Engineer: The target is the MvdD-like pre-ATP grasp domain-containing protein from Ruminococcus flavefaciens.

Target sequence: MSKILIITYSYDKTVDYIMKKFNHKADFFRFNVDLFSEYKVTISAVNWEIAHGNDTISKDTTTSIYYRKPAFPDTSEFEIEYRRMINSDILAIIYGLSQQLFQLLYGIQVQKQEN

Starting nanobody, numbered sequentially along the chain: EVQLVESGGGLVQPGGSLRLSCAASGRTSSINNMAWFRQAPGQEREFVAGISLGENLELYADSVRGRFTNSRDNSKNTLYLQMNSLRAEDTAVYYCAAFRTRRFLLVHRPSVVDYWGQGTLVTVSS

Predicted structure:
Amino acid sequence: MSKILIITYSYDKTVDYIMKKFNHKADFFRFNVDLFSEYKVTISAVNWEIAHGNDTISKDTTTSIYYRKPAFPDTSEFEIEYRRMINSDILAIIYGLSQQLFQLLYGIQVQKQEN
Amino acid sequence: EVQLVESGGGLVQPGGSLRLSCAASGRTSSINNMAWFRQAPGQEREFVAGISLGENLELYADSVRGRFTNSRDNSKNTLYLQMNSLRAEDTAVYYCAAFRTRRFLLVHRPSVVDYWGQGTLVTVSS
Repeated sequence: MSKILIITYSYDKTVDYIMKKFNHKADFFRFNVDLFSEYKVTISAVNWEIAHGNDTISKDTTTSIYYRKPAFPDTSEFEIEYRRMINSDILAIIYGLSQQLFQLLYGIQVQKQEN
Repeated sequence: EVQLVESGGGLVQPGGSLRLSCAASGRTSSINNMAWFRQAPGQEREFVAGISLGENLELYADSVRGRFTNSRDNSKNTLYLQMNSLRAEDTAVYYCAAFRTRRFLLVHRPSVVDYWGQGTLVTVSS
């Protein structure tokens, strides 16, 4: 089943409108990055899957990706160094999804951080 | 310090299932990400599966994706590996790994591991 991945945040009114208006014509998966902890993200070199409750999307079922205004989750309860590590992983995952380059995730991520 | 003890290995037929456990003890509050690695005779230790502290991020080697599922119970400081549809090439010593780093996308690298278990043998043979 093919789906459209929307990378956004939970208060994105434009995405609210698009989904409400076009939900009968397209199957959307909304990835609210500010609520990252509600999603299960499963990654391998050649594939990825995102689950939210009973809904899922994967590389193989994604026909297009609509990149909006993702926002980081609220991590203000954690030490600043831990917050930076969380955000770095979120950015790397968003980058991999946006570029559809998860097969290179290990290499790209390792090269940039070690250099 | 942290000690990791694996259990659940054994002999199983191809197509069978096994569940591995890894109990962590000691200074477990320093543990963040956890992973499974394996080493077959004559081969280098290779990454199998990793899971974040929050349990919402999972990383798998392509050879096991769809067949193996890792999980963790943070209240028991225990990591699990459910292995289904086992094949002869899955035969190896399986090692539990724990990381102090919060950088989840590094967990496939053996050089980043802070604590290793002693391993549990899995043999898949007809």

Analyst: Every structure and binding effect discussed here is computed, not measured.

Engineer: What does L106P do in the binder's CDR3?

Analyst: Predicted binding is unchanged. Neither leucine nor proline makes steady contact with the target. The pose shifts, trading a few packing contacts elsewhere, and the starting sequence remains the working design.

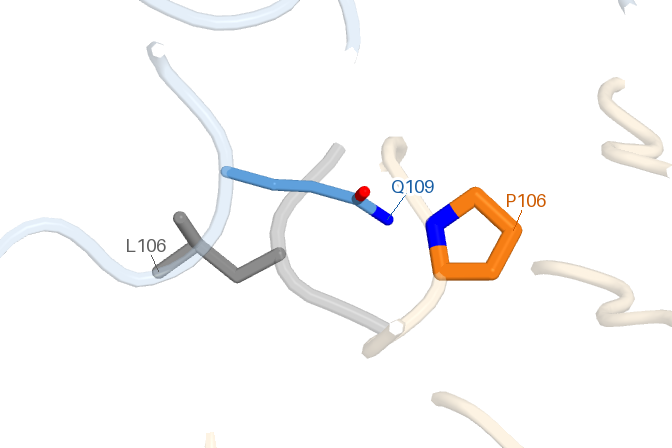
L106P near target Gln109, with the old binder laid onto the new pose, the old side chain gray, the new one orange and target residues blue. Dashes in these pictures mark polar contacts in a single prediction; some don't hold up in repeat predictions, and the text doesn't count them.

Engineer: And N56Q, in CDR2?

Analyst: This swap improves predicted binding and enters the working design. Asn56 hydrogen-bonds to the backbone of target Tyr39, whereas the longer glutamine packs against target Phe36 and Ser37. Both pair backbone to backbone with target Val41. Binder Asn32 and Leu53 also gain contact with target Tyr82 as binder Arg102 loses it, so the benefit may not be purely local.

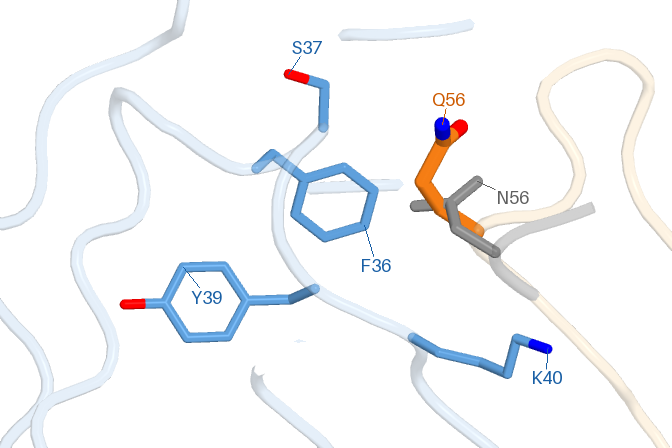
N56Q with target Phe36, Ser37, Tyr39 and Lys40.

Engineer: Suppose L53Y in CDR2 comes with H108D in CDR3.

Analyst: Predicted binding is reduced, so neither is kept. Binder Leu53 rests against target Tyr82, and binder His108 against target Tyr106, but neither replacement holds a steady contact. Losing the packing on those aromatic rings plausibly hurts, though the swaps can't be judged separately.

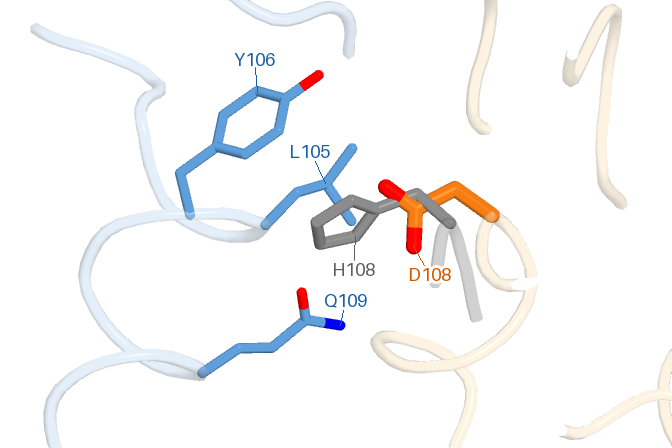
H108D with target Leu105, Tyr106 and Gln109.

Engineer: How about L53R, together with S111I in CDR3?

Analyst: The pair reduces predicted binding and is dropped. Arginine still packs against target Tyr82, while isoleucine loses serine's faint contact with target Glu114. The pose moves, separating binder Leu57 from target Phe36 and binder His108 from target Tyr106. That rearrangement may be the cost, whichever swap causes it.

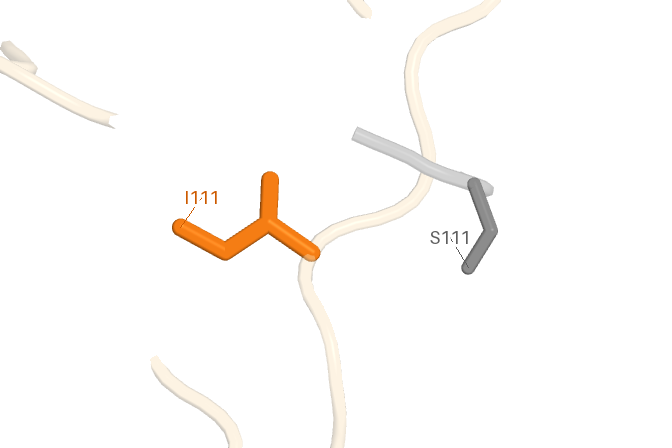
S111I, with the old binder laid onto the new pose and no target residue near enough to draw.

Engineer: What happens with N32Y, in CDR1?

Analyst: Predicted binding is improved, and Tyr32 joins Gln56 in the working design. Old and new side chains both pack against Tyr82 and Met85 on a target helix. With the same partners, the contacts alone don't explain the gain, but a broad ring may cover this greasy surface better than a small amide.

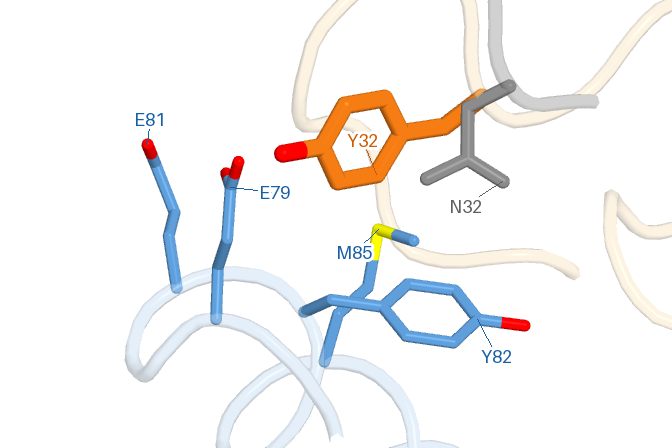
N32Y with target Glu79, Glu81, Tyr82 and Met85.

Engineer: And R102G, in CDR3?

Analyst: For this mutant, predicted binding is reduced, so arginine stays. It only grazes target Met85, and glycine adds a backbone hydrogen bond to target Asp89. However, the pose shifts: despite some new contacts, binder Tyr32 leaves target Tyr82 and Met85, and binder Leu53 also leaves that tyrosine. Glycine's flexibility may unsettle the loop.

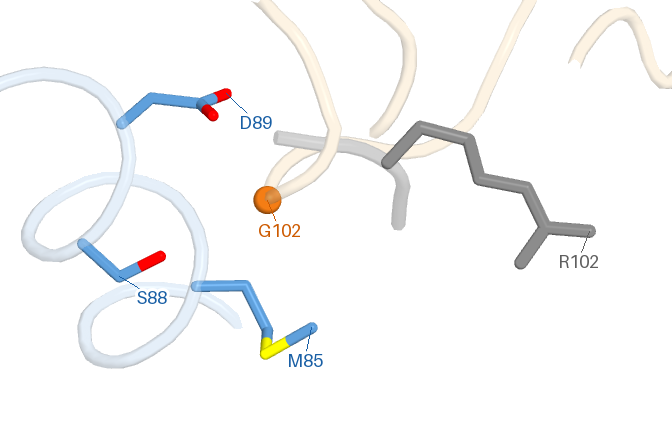
R102G with target Met85, Ser88 and Asp89, the old binder laid onto the new pose.

Engineer: What about Q56N combined with H108F?

Analyst: Predicted binding stays level, and the working design stands. Asparagine trades glutamine's packing on target Ser37 for hydrogen bonds to the backbone of target Phe36 and Tyr39. Phenylalanine loses histidine's contact with target Tyr106. Glutamine's earlier advantage may therefore depend on its surroundings, or the second swap may mask it.

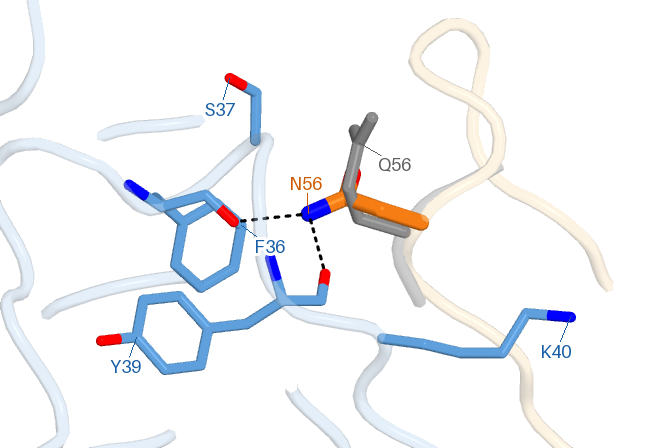
Q56N with target Phe36, Ser37, Tyr39 and Lys40.

Engineer: What does E55F do in CDR2?

Analyst: It leaves predicted binding unchanged and is not adopted. Glutamate just brushes target Lys40, while phenylalanine settles among target Phe36, Ser37, Pro73, Thr75, Phe78 and Ile86, a largely hydrophobic patch. Meanwhile, binder Tyr32 loses target Met85, and binder Leu53 loses target Tyr82. Those losses may offset the new packing.

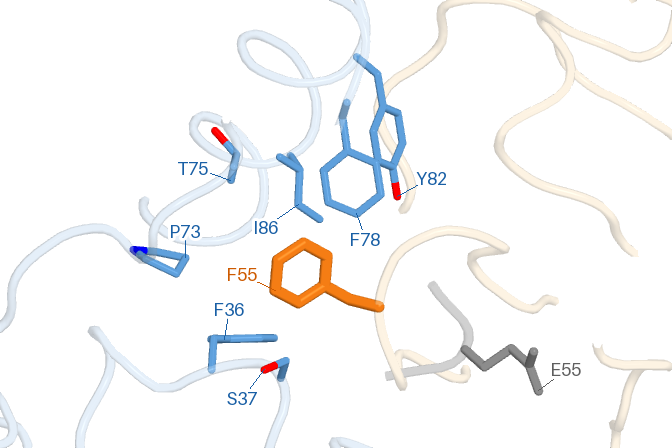
E55F with target Phe36, Ser37, Phe78, Tyr82 and Ile86, the old binder laid onto the new pose.

Engineer: And Q56W, next door?

Analyst: Predicted binding is again about the same, so glutamine remains. Tryptophan keeps the contacts with target Phe36, Ser37 and Val41, and extends to target Pro73, Phe78 and Ile86. The patch accommodates a large ring, but the contacts don't explain why the extra coverage brings no gain.

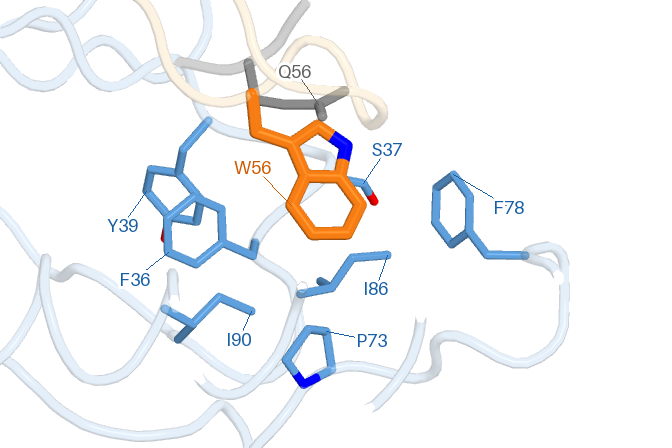
Q56W with target Phe36, Ser37, Pro73, Phe78 and Ile86.

Engineer: What if G54N and E55F come together in CDR2?

Analyst: Together they improve predicted binding, and both enter the working design. Glycine scarcely reaches target Tyr82, whereas asparagine hydrogen-bonds to it and packs against both it and target Phe78. Binder Phe55 lies against target Phe36, Ser37, Phe78 and Ile86. Since E55F alone is neutral, Asn54 appears to matter, perhaps by replacing the contact that binder Leu53 loses with target Tyr82. No mutant shows G54N alone.

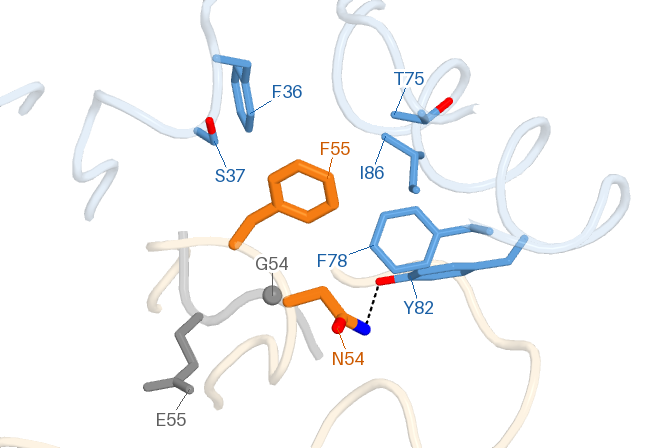
G54N and E55F with target Phe36, Ser37, Phe78, Tyr82 and Ile86.

Engineer: How does E58L fare, further along CDR2?

Analyst: Predicted binding holds steady, and glutamate is retained. Leucine exchanges the salt bridge with target Lys40 for packing against that lysine and target Thr42. Backbone hydrogen bonds to target Val41 and Ile43 persist, suggesting that pairing with this strand matters more than the charge.

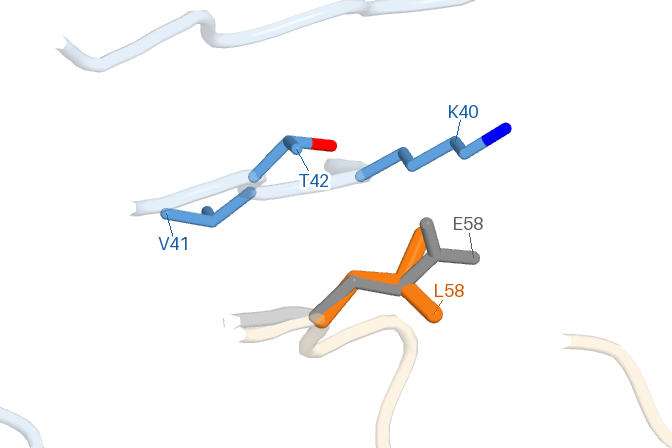
E58L with target Lys40, Val41 and Thr42.

Engineer: And F55E with H108N?

Analyst: Predicted binding is reduced, and the mutant is set aside. Glutamate gives up the ring's hydrophobic packing for a glancing contact with target Lys40. Binder His108 packs against target Leu105 and Tyr106 and hydrogen-bonds to that leucine's backbone, but asparagine hardly reaches the tyrosine. Either loss could be responsible.

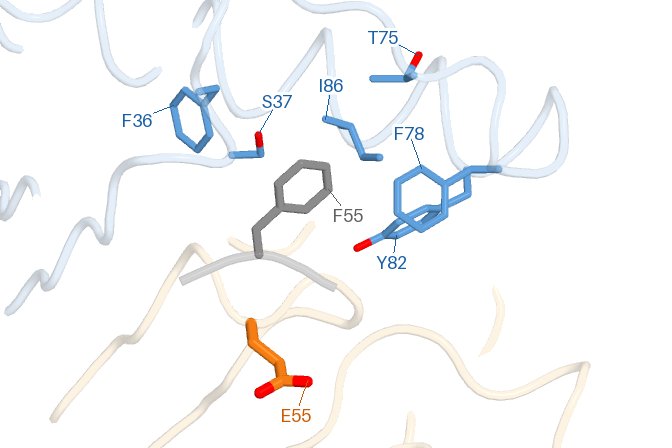
F55E with target Phe36, Ser37, Phe78, Tyr82 and Ile86.

Engineer: What does N54V do?

Analyst: There is no real change in predicted binding, so Asn54 stays. Valine packs against target Phe78 and Tyr82 without asparagine's hydrogen bond. That bond seems dispensable, and filling the space beside the two rings may be what counts.

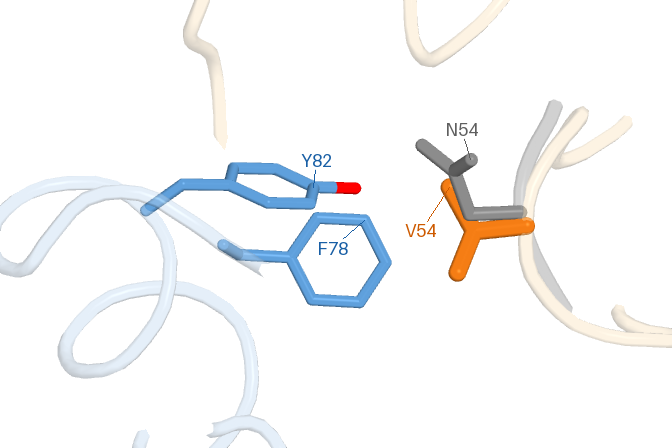
N54V with target Phe78 and Tyr82.

Engineer: How about T101L, in CDR3?

Analyst: Predicted binding is unchanged, and the swap is left out. Threonine packs against target Met85, and leucine adds target Tyr82. Binder Tyr32 and Asn54 already cover that ring, so another partner may contribute little.

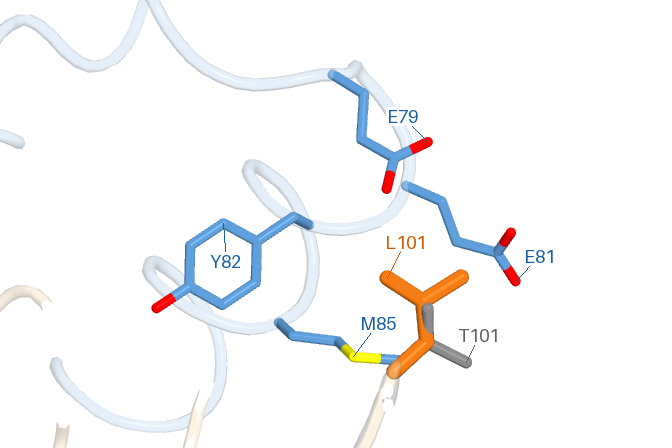
T101L with target Glu79, Glu81, Tyr82 and Met85.

Engineer: And N54S paired with H108F?

Analyst: Predicted binding is sharply reduced, so the working design keeps both of its residues. Serine preserves the packing and hydrogen bond with target Tyr82 but misses target Phe78, which binder Phe55 also loses. Phenylalanine at 108 gives up histidine's hold on target Leu105 and Tyr106. Weakening two patches at once may explain the drop. H108F also appears in an earlier neutral pair, so it can't simply take the blame.

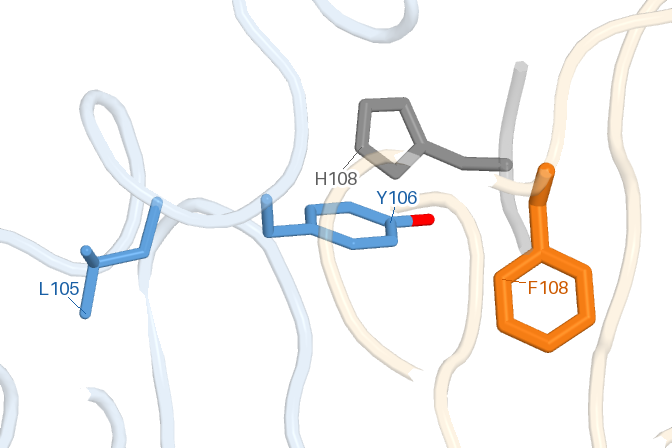
H108F with target Leu105 and Tyr106.

Engineer: What about F55Y?

Analyst: Predicted binding comes out much the same, and phenylalanine stays. Tyrosine packs against the same target residues, Phe36, Ser37, Phe78 and Ile86, although binder Asn54 loses its hydrogen bond to target Tyr82. The added hydroxyl seems tolerated without being useful.

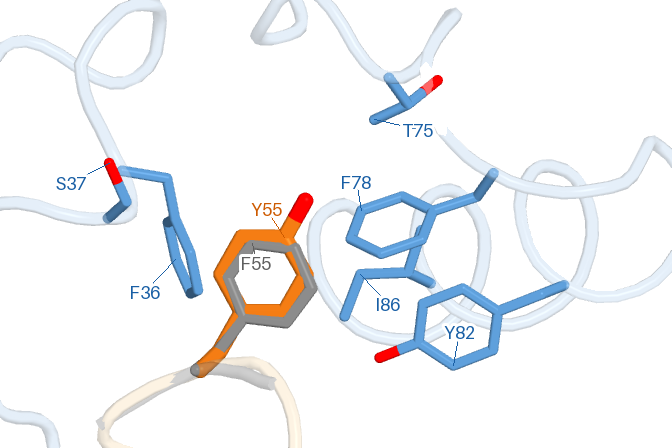
F55Y with target Phe36, Ser37, Phe78, Tyr82 and Ile86.

Engineer: Which design is best overall?

Analyst: The one carrying N32Y, G54N, E55F and N56Q. Its predicted binding is greatly improved over the start, and its interface is modelled with confidence.

Final sequence: EVQLVESGGGLVQPGGSLRLSCAASGRTSSIYNMAWFRQAPGQEREFVAGISLNFQLELYADSVRGRFTNSRDNSKNTLYLQMNSLRAEDTAVYYCAAFRTRRFLLVHRPSVVDYWGQGTLVTVSS

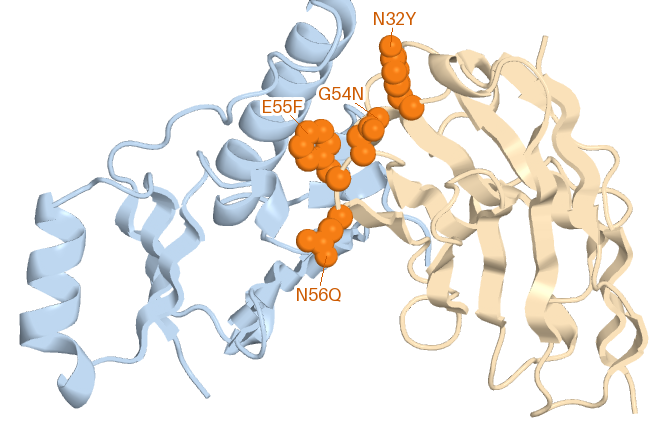
The whole final complex, with the target pale blue, the binder pale orange and the side chains that differ from the start as orange spheres.

Engineer: So what does this target want from a binder?

Analyst: The predictions favor backbone pairing with the target strand at Val41 and Ile43, supplied by binder Gln56, Glu58 and Tyr60. Position 56 accepts glutamine or tryptophan, and position 58 glutamate or leucine.

Beside that strand, they favor covering the target's hydrophobic residues: tyrosine at binder 32 against target Tyr82, asparagine or valine at 54 against target Phe78 and Tyr82, and, alongside Asn54, phenylalanine or tyrosine at 55 against target Phe36 and Ile86.

In CDR3, binder residues 103 to 105 hold target Asp89, partly through backbone hydrogen bonds, though no mutant alters them. Binder His108 covers target Leu105 and Tyr106 and seems worth keeping, since every replacement weakens that contact, although none comes alone.

The predictions argue against glycine at binder 102 and against combinations that uncover the target's aromatic rings. Extra bulk that merely adds contacts brings no dependable predicted gain.